A proline, the first of two in a row at the start of a helix, lies among several side chains of the starting binder. It belongs to the target, 4-carboxymuconolactone decarboxylase from Bacillota, and the binder is a 115-residue nanobody.

Target sequence: MANGRYEQGLKVLKELNGSEDFPPLEAIRSFYPAFADFIVSNGFADVYTRPGLDVKQRELVTLSSLITQGAADQLDFHIHAALNVGLSPTEIVELVLHCSAYVGFPKAIAALGVVMRIFKERGVQI

Starting nanobody: EVQLVESGGGLVQTGDSLRLSCAASGSDIGDLWTAWFRQAPGKQRELVARVDPDGEIKYADFAKVRFTISRDTAKQTVYLQMSSLRPEDTAVYYCAVWKGWTRYWGQGTQVTVSS

Here is the predicted structure of the unmutated complex.
Amino acid sequence: MANGRYEQGLKVLKELNGSEDFPPLEAIRSFYPAFADFIVSNGFADVYTRPGLDVKQRELVTLSSLITQGAADQLDFHIHAALNVGLSPTEIVELVLHCSAYVGFPKAIAALGVVMRIFKERGVQI
Amino acid sequence: EVQLVESGGGLVQTGDSLRLSCAASGSDIGDLWTAWFRQAPGKQRELVARVDPDGEIKYADFAKVRFTISRDTAKQTVYLQMSSLRPEDTAVYYCAVWKGWTRYWGQGTQVTVSS
């Protein structure tokens, strides 16, 4: 069992994911436990619990980075997370629109496609 | 893109059995986490049962005795066998898969259990 940092990271993950059950992390843990521990302890606990930025601000930074990378799989998770932590649908679309000026329309349109699908799934209106 | 279509729901009596099916296309479900969730009116969607690629199964407490999840990778279908149904099992049942960190849902199938 991991230390208190790990348990803090699980709380962050639950807040972002909306539930405790997250099979993709469990698969990583089954394959290589240390990698899963690092994701939870460092990725979620150490970064997301720091003062200076709140969780909504951190999700905007994360989304911008994922859009730039074109990491659609991780973007799916974090768009749900953004809604879960209270970013509005308008704020999310405006983020994608803003990114178009810096990463170009191909990556921005790909990100918008993920947003549109998730908004449809969740019954979200702008 | 993974597509999921549930079937097998309907109106049944307390104590009846029902088998739900989820036909998958667009990816090999043998490589994916597959699950059944349910959502009763006014409640959050909750896990019923899950199968990982290695065949390990997890059940919610309410499902451990009465429900069985299985899959047929040759037919690309996930099943939920429900026995001894009760009115509290009334819900829309959803098939779900995770491909990487992306989650896909079917449209759901209604199960209604009358007393």
């Amino acid at each position: 069992m991991a230390n208190g940092r790990y348990e803090q990271g699980l709380k962050v993950l639950k807040e972002l994911n909306g539930s405790e059950d997250f099979p993709p992390l469990e698969a990583i843990r089954s394959f290589y436990p240390a990698f899963a521990d690092f994701i939870v302890s460092n990725g979620f606990a150490d970064v997301y619990t720091r003062p200076g930025l709140d969780v909504k601000q951190r999700e905007l930074v994360t989304l911008s980075s994922l859009i730039t990378q074109g990491a659609a799989d991780q973007l799916d998770f974090h768009i749900h997370a953004a809604l879960n932590v209270g970013l509005s649908p308008t704020e999310i679309v405006e983020l994608v629109l803003h990114c178009s000026a810096y990463v170009g329309f191909p990556k921005a349109i790909a990100a918008l496609g993920v947003v549109m699908r998730i908004f449809k799934e969740r019954g979200v209106q702008i | 893109e993974v597509q999921l279509v549930e079937s097998g729901g309907g109106l049944v009596q307390t104590g009846d059995s029902l088998r739900l099916s989820c036909a998958a296309s667009g990816s090999d479900i043998g490589d994916l986490w597959t699950a059944w969730f349910r959502q009763a009116p006014g409640k959050q969607r909750e896990l019923v049962a899950r199968v990982d690629p290695d065949g390990e199964i997890k059940y919610a407490d309410f499902a451990k005795v009465r429900f069985t999840i299985s899959r047929d990778t040759a037919k690309q279908t996930v099943y939920l066998q429900m026995s001894s149904l009760r009115p509290e099992d009334t819900a829309v049942y959803y098939c779900a898969v995770w491909k990487g960190w992306t989650r896909y849902w079917g449209q759901g199938t209604q199960v209604t259990v009358s007393s």

All structures and changes in binding described here are computed, not measured. Residues are numbered sequentially along each chain, not by an antibody scheme.

That proline is the target's P23, touched by the nanobody's W33, R50 and W98. Nearby, CDR3 reaches the helix carrying the target's D73 and D76. Each mutant is built on and compared with the reference, the best design up to that point. Substitutions are always in the nanobody.

Following T102K in CDR3, the target is predicted to be bound about as well as by the reference. Lysine keeps threonine's contact with the target's D76, but loses the hydrogen bonds to D73 and brings positive charge near R117. Those bonds may be worth little.

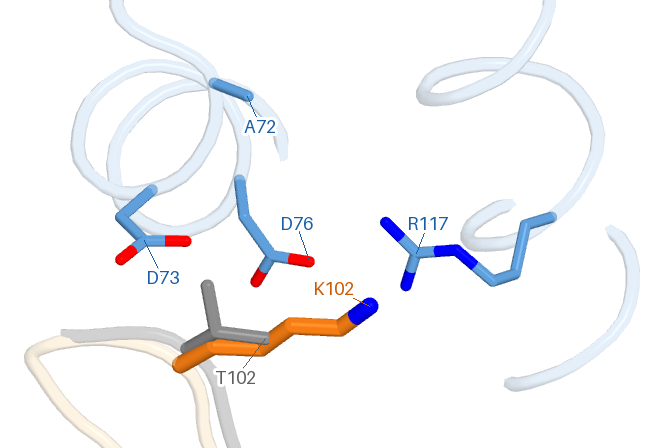
T102K beside the target's D73, D76 and R117, with the old side chain gray, the new one orange and target residues blue. Each close-up shows one of several predicted models, with close polar atoms joined by dashes; the text goes by what most predictions agree on, which may be fewer bonds.

Predicted binding, given W101H in CDR3, drops. Tryptophan lies against the target's F22, P24, D73, Q74 and F77, whereas the histidine mutant cannot be placed reliably. A smaller, more polar ring probably covers this largely nonpolar patch poorly.

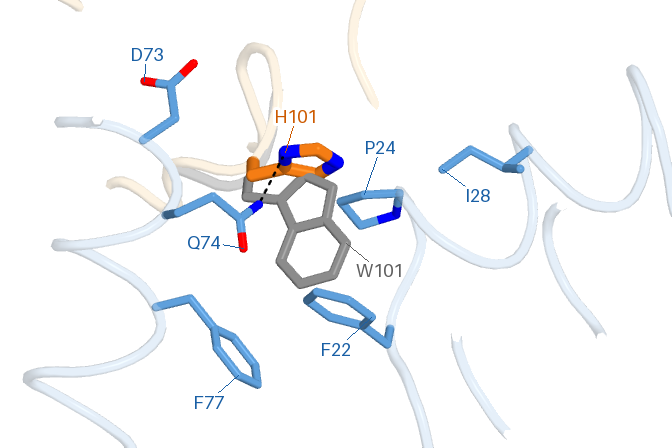
W101H with the target's F22, P24, I28 and F77.

The CDR3 substitution G100Q is modelled as affinity-neutral. Glycine and glutamine both merely graze the target's P24 and D73, so the added side chain seems to find little to do.

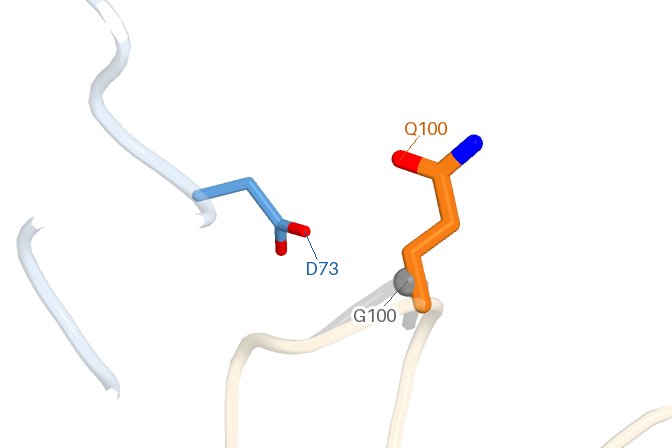
G100Q near the target's D73.

What R103I in CDR3 does to predicted binding is strengthen it, and this mutant becomes the reference. Arginine only brushes the target, including the like-charged R117. Isoleucine rests against H80, and its backbone hydrogen-bonds to D76. The nanobody's Y104 also reaches R117, and its L47 reaches D21. Shedding a long, charged side chain may let the loop settle closer.

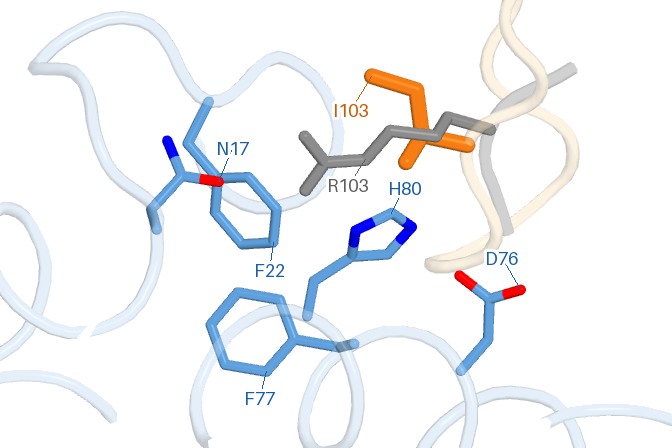
R103I with the target's D76, F77 and H80.

If the binder is given W98F in CDR3, it is expected to bind far worse. Tryptophan leans on the target's P23 and P24, and with phenylalanine no dependable complex emerges. Proline rings stack well on aromatic faces, and this pair may need the broader indole.

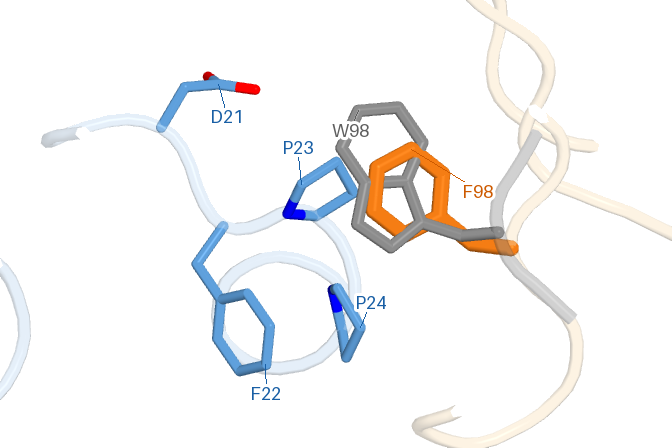
W98F beside the target's P23 and P24.

With T102A, the target is predicted to be bound better, so the substitution joins the reference. Alanine gives up the hydrogen bonds to the target's D73 but still touches D76. Meanwhile, the nanobody's W101 reaches F44, and the backbone of its W105 bonds to E121. A smaller residue here may help its neighbors seat themselves.

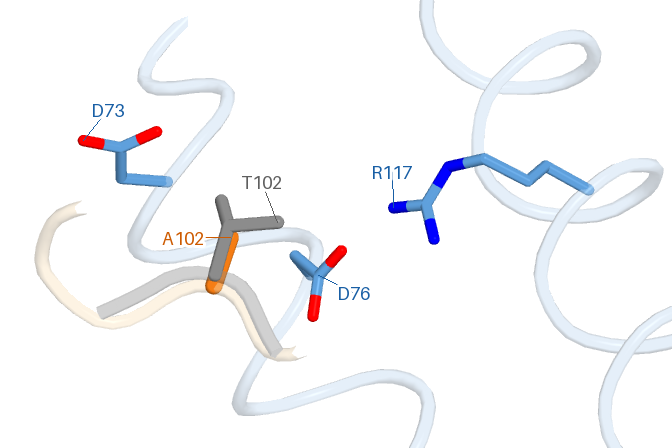
T102A with the target's D73, D76 and R117.

Computed binding, given W33Y/I103S in CDR1 and CDR3, rises, and both substitutions are carried forward. Tyrosine retains the contacts with the target's P23 and A27 and adds a hydrogen bond to the A27 backbone. Serine keeps the backbone bond to D76, adds one to R117, and hydrogen-bonds to H80. The nanobody's R50 loses its salt bridge to E26, and W105 lets go of E121. This mutant alone cannot tell us which substitution helps.

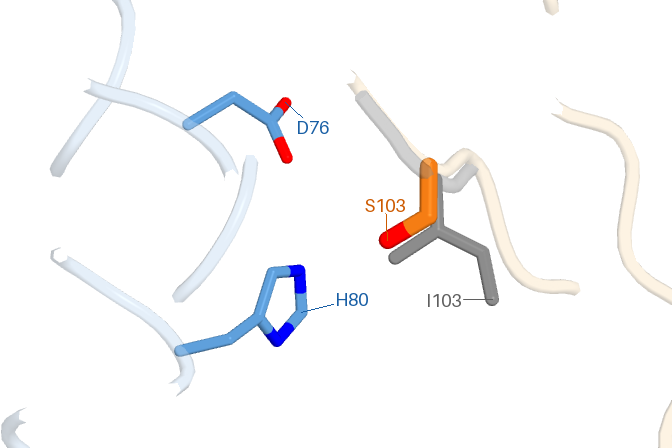
I103S beside the target's D76 and H80.

G100S is predicted to be an affinity-neutral change, and the reference stands. Serine makes fuller contact with the target's D73 than glycine does, but the neighboring W101 loses its own, perhaps an even trade.

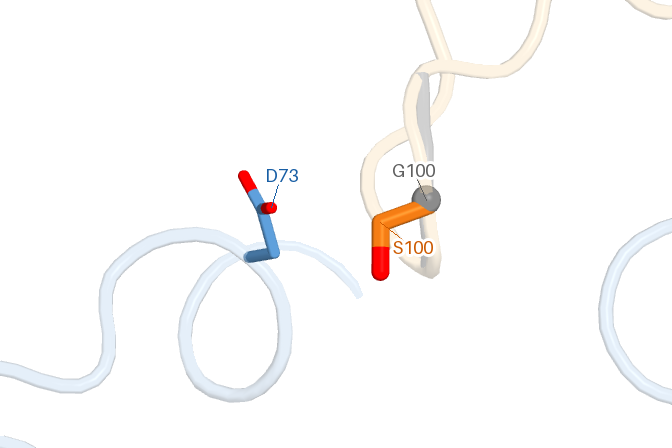
G100S next to the target's D73.

The reversion Y33W leaves modelled binding about as it is. Tryptophan covers the target's P23 and A27 without the hydrogen bond, and the nanobody's E1 loses its salt bridge to R117. Since tyrosine proves dispensable, the gain from W33Y/I103S probably comes from S103.

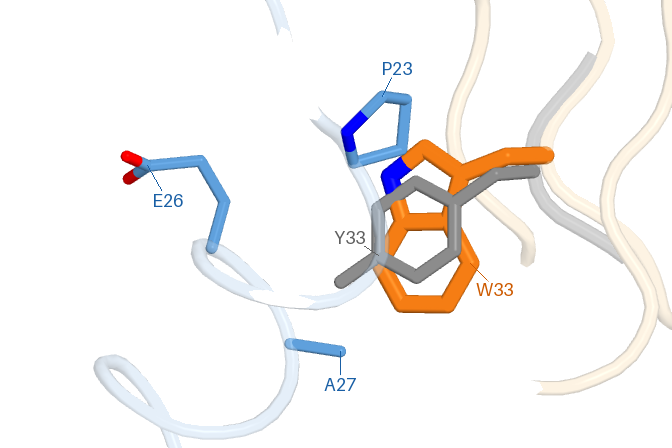
Y33W with the target's P23, E26 and A27.

Given Y33F, the binder will likely bind no differently. Removing the hydroxyl removes the bond to the target's A27, while the ring still meets P23 and A27. Any of these three aromatics appears sufficient, and Y33 stays.

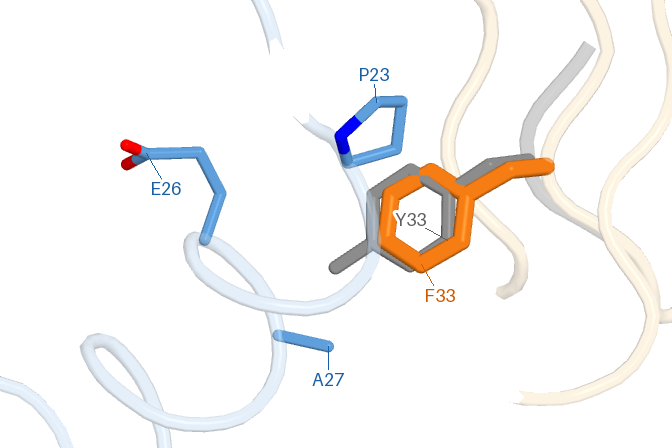
Y33F with the target's P23, E26 and A27.

Following G100K/W101Y, the target is predicted to be bound far worse. Lysine touches the target's D73 without forming a salt bridge. Tyrosine keeps P24, I28 and D73, but loses F22, I39, F44, Q74 and F77, all of which tryptophan reaches in the reference. The two substitutions are not separated, though the lost nonpolar contacts and the W101H result cast suspicion on position 101.

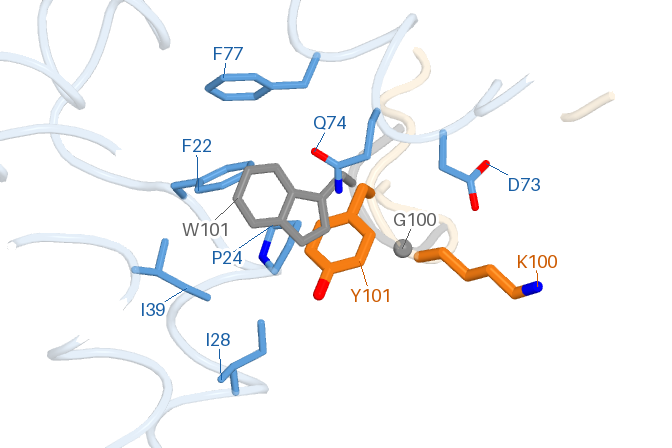
G100K/W101Y with the target's F22, P24, I28, I39, D73 and F77.

Expected binding, given S103Y, drops sharply. The backbone bond to the target's D76 survives and the ring touches H80, but the hydrogen bonds to H80 and R117 disappear. The nanobody's W101 also loses F44, suggesting that bulk here shifts the loop.

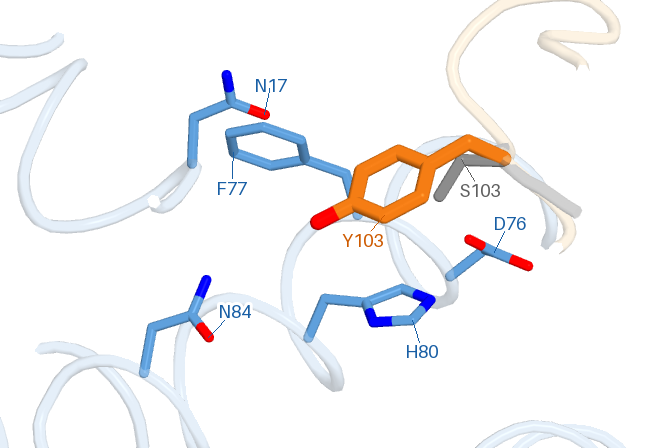
S103Y among the target's N17, D76, F77, H80 and N84.

K58R/Y104E, in CDR2 and CDR3, is computed to be strongly affinity-reducing. Arginine preserves lysine's salt bridge to the target's D21. Glutamate replaces a ring lying against R117 and forms a salt bridge there, but it sits near the like-charged E121, and the nanobody's E1 loses its own bridge to R117. Repulsion or the missing ring could be responsible, although neither substitution is tested alone.

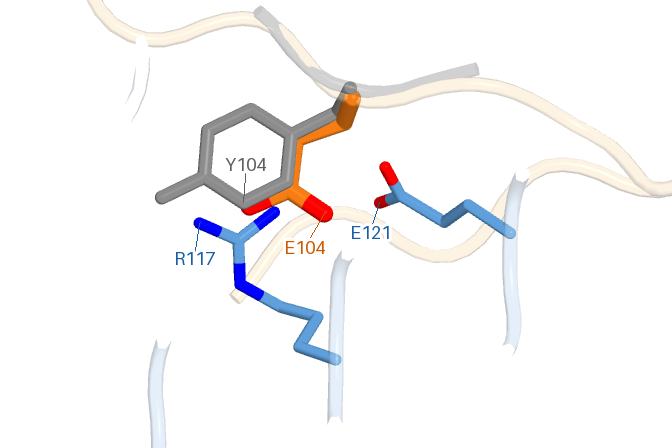
Y104E with the target's R117 and E121.

A102S leaves predicted binding essentially unchanged, so alanine is retained. Serine restores a hydrogen bond to the target's D73 and still touches D76. Threonine offers such a bond too, yet fares worse than alanine, so small size seems to matter more than the hydroxyl.

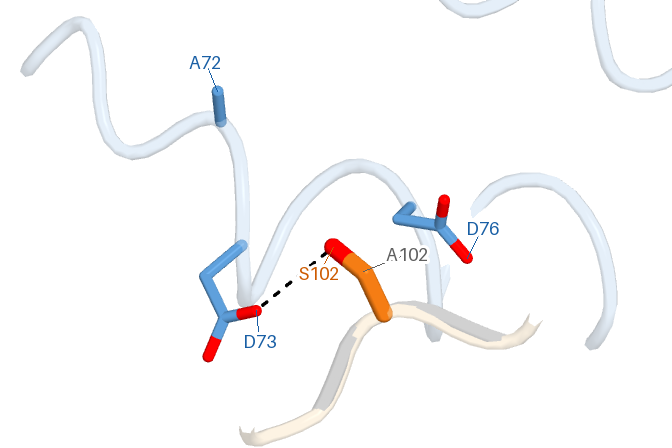
A102S with the target's A72, D73 and D76.

If the binder is given D52N/G100S, it will likely bind about as well as the reference. Position 52 in CDR2 has no lasting contact with the target as either aspartate or asparagine. Serine again touches the target's D73, with as little apparent benefit as before.

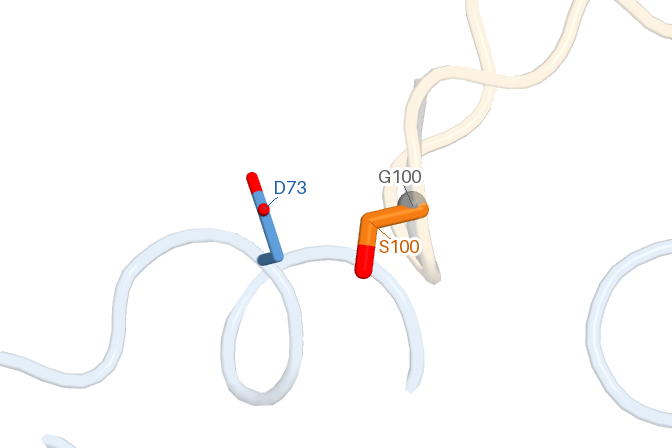
G100S beside the target's D73.

With S103L, the target is expected to be bound far worse. Leucine keeps only the backbone bond to the target's D76, losing H80 and R117. A restored salt bridge from the nanobody's R50 to E26 does not make up for it. Leucine is small next to arginine or tyrosine, but like them it lacks serine's combination of compactness and hydrogen bonding.

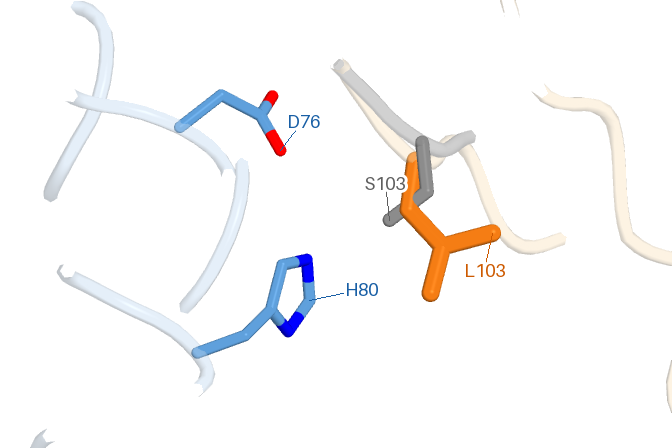
S103L with the target's D76 and H80.

Modelled binding, given R50P in CDR2, falls. Proline loses arginine's salt bridge to the target's D21 and its contact with P23. The nanobody's K58 also loses D21, and S103 loses its bond to H80, despite new backbone bonds from the framework to S19 and D21. Both the missing charge and proline's backbone constraints may contribute.

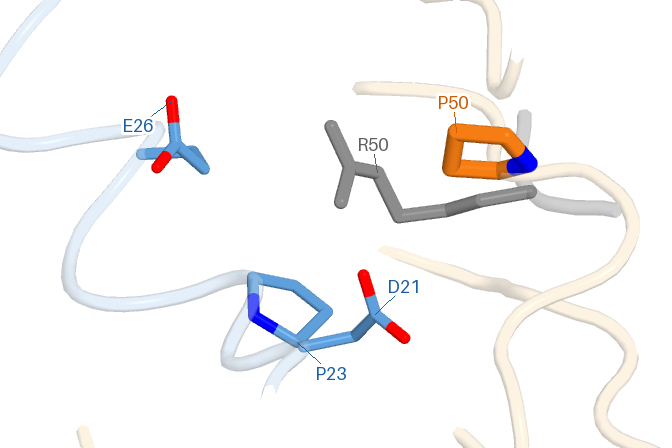
R50P with the target's D21, P23 and E26.

The best design overall is therefore the reference carrying W33Y/T102A/R103S relative to the start. It is predicted to bind far better than the starting nanobody, and its interface is modelled with confidence.

Final nanobody: EVQLVESGGGLVQTGDSLRLSCAASGSDIGDLYTAWFRQAPGKQRELVARVDPDGEIKYADFAKVRFTISRDTAKQTVYLQMSSLRPEDTAVYYCAVWKGWASYWGQGTQVTVSS

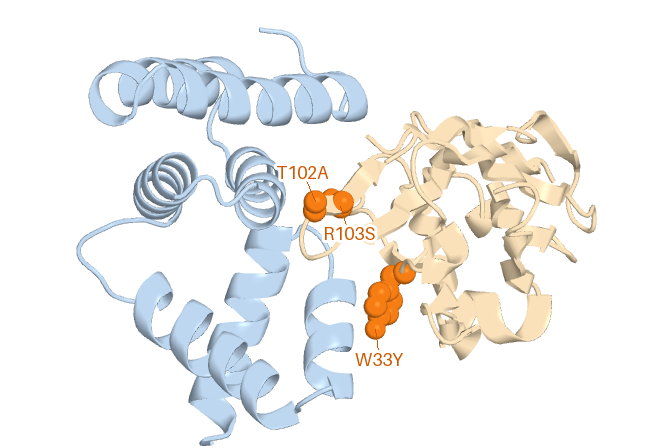
The final complex, with the target pale blue, the binder pale orange and side chains that differ from the start as orange spheres.

Against this target, the predictions favor tryptophans at two CDR3 positions: W98 on the target's P23 and P24, and W101 in the nonpolar patch formed by F22, P24, I28, I39, F44 and F77. Between and beside the target's D73, D76 and H80, they favor small residues. Alanine or serine suits position 102, and serine suits 103, where it bonds to D76, H80 and R117.

The models also support keeping R50 and K58 paired with the target's D21, and Y104 against R117, though the evidence for the latter two comes from a double mutant. Position 33 accepts tryptophan, tyrosine or phenylalanine, and position 100 tolerates glycine, serine or glutamine.

What the predictions disfavor is a smaller ring at 98 or 101, arginine, leucine or tyrosine at 103, proline at 50, and possibly an acid at 104 near the target's E121. An extra hydrogen bond or salt bridge is not enough to expect tighter binding here, where fit appears to count for more.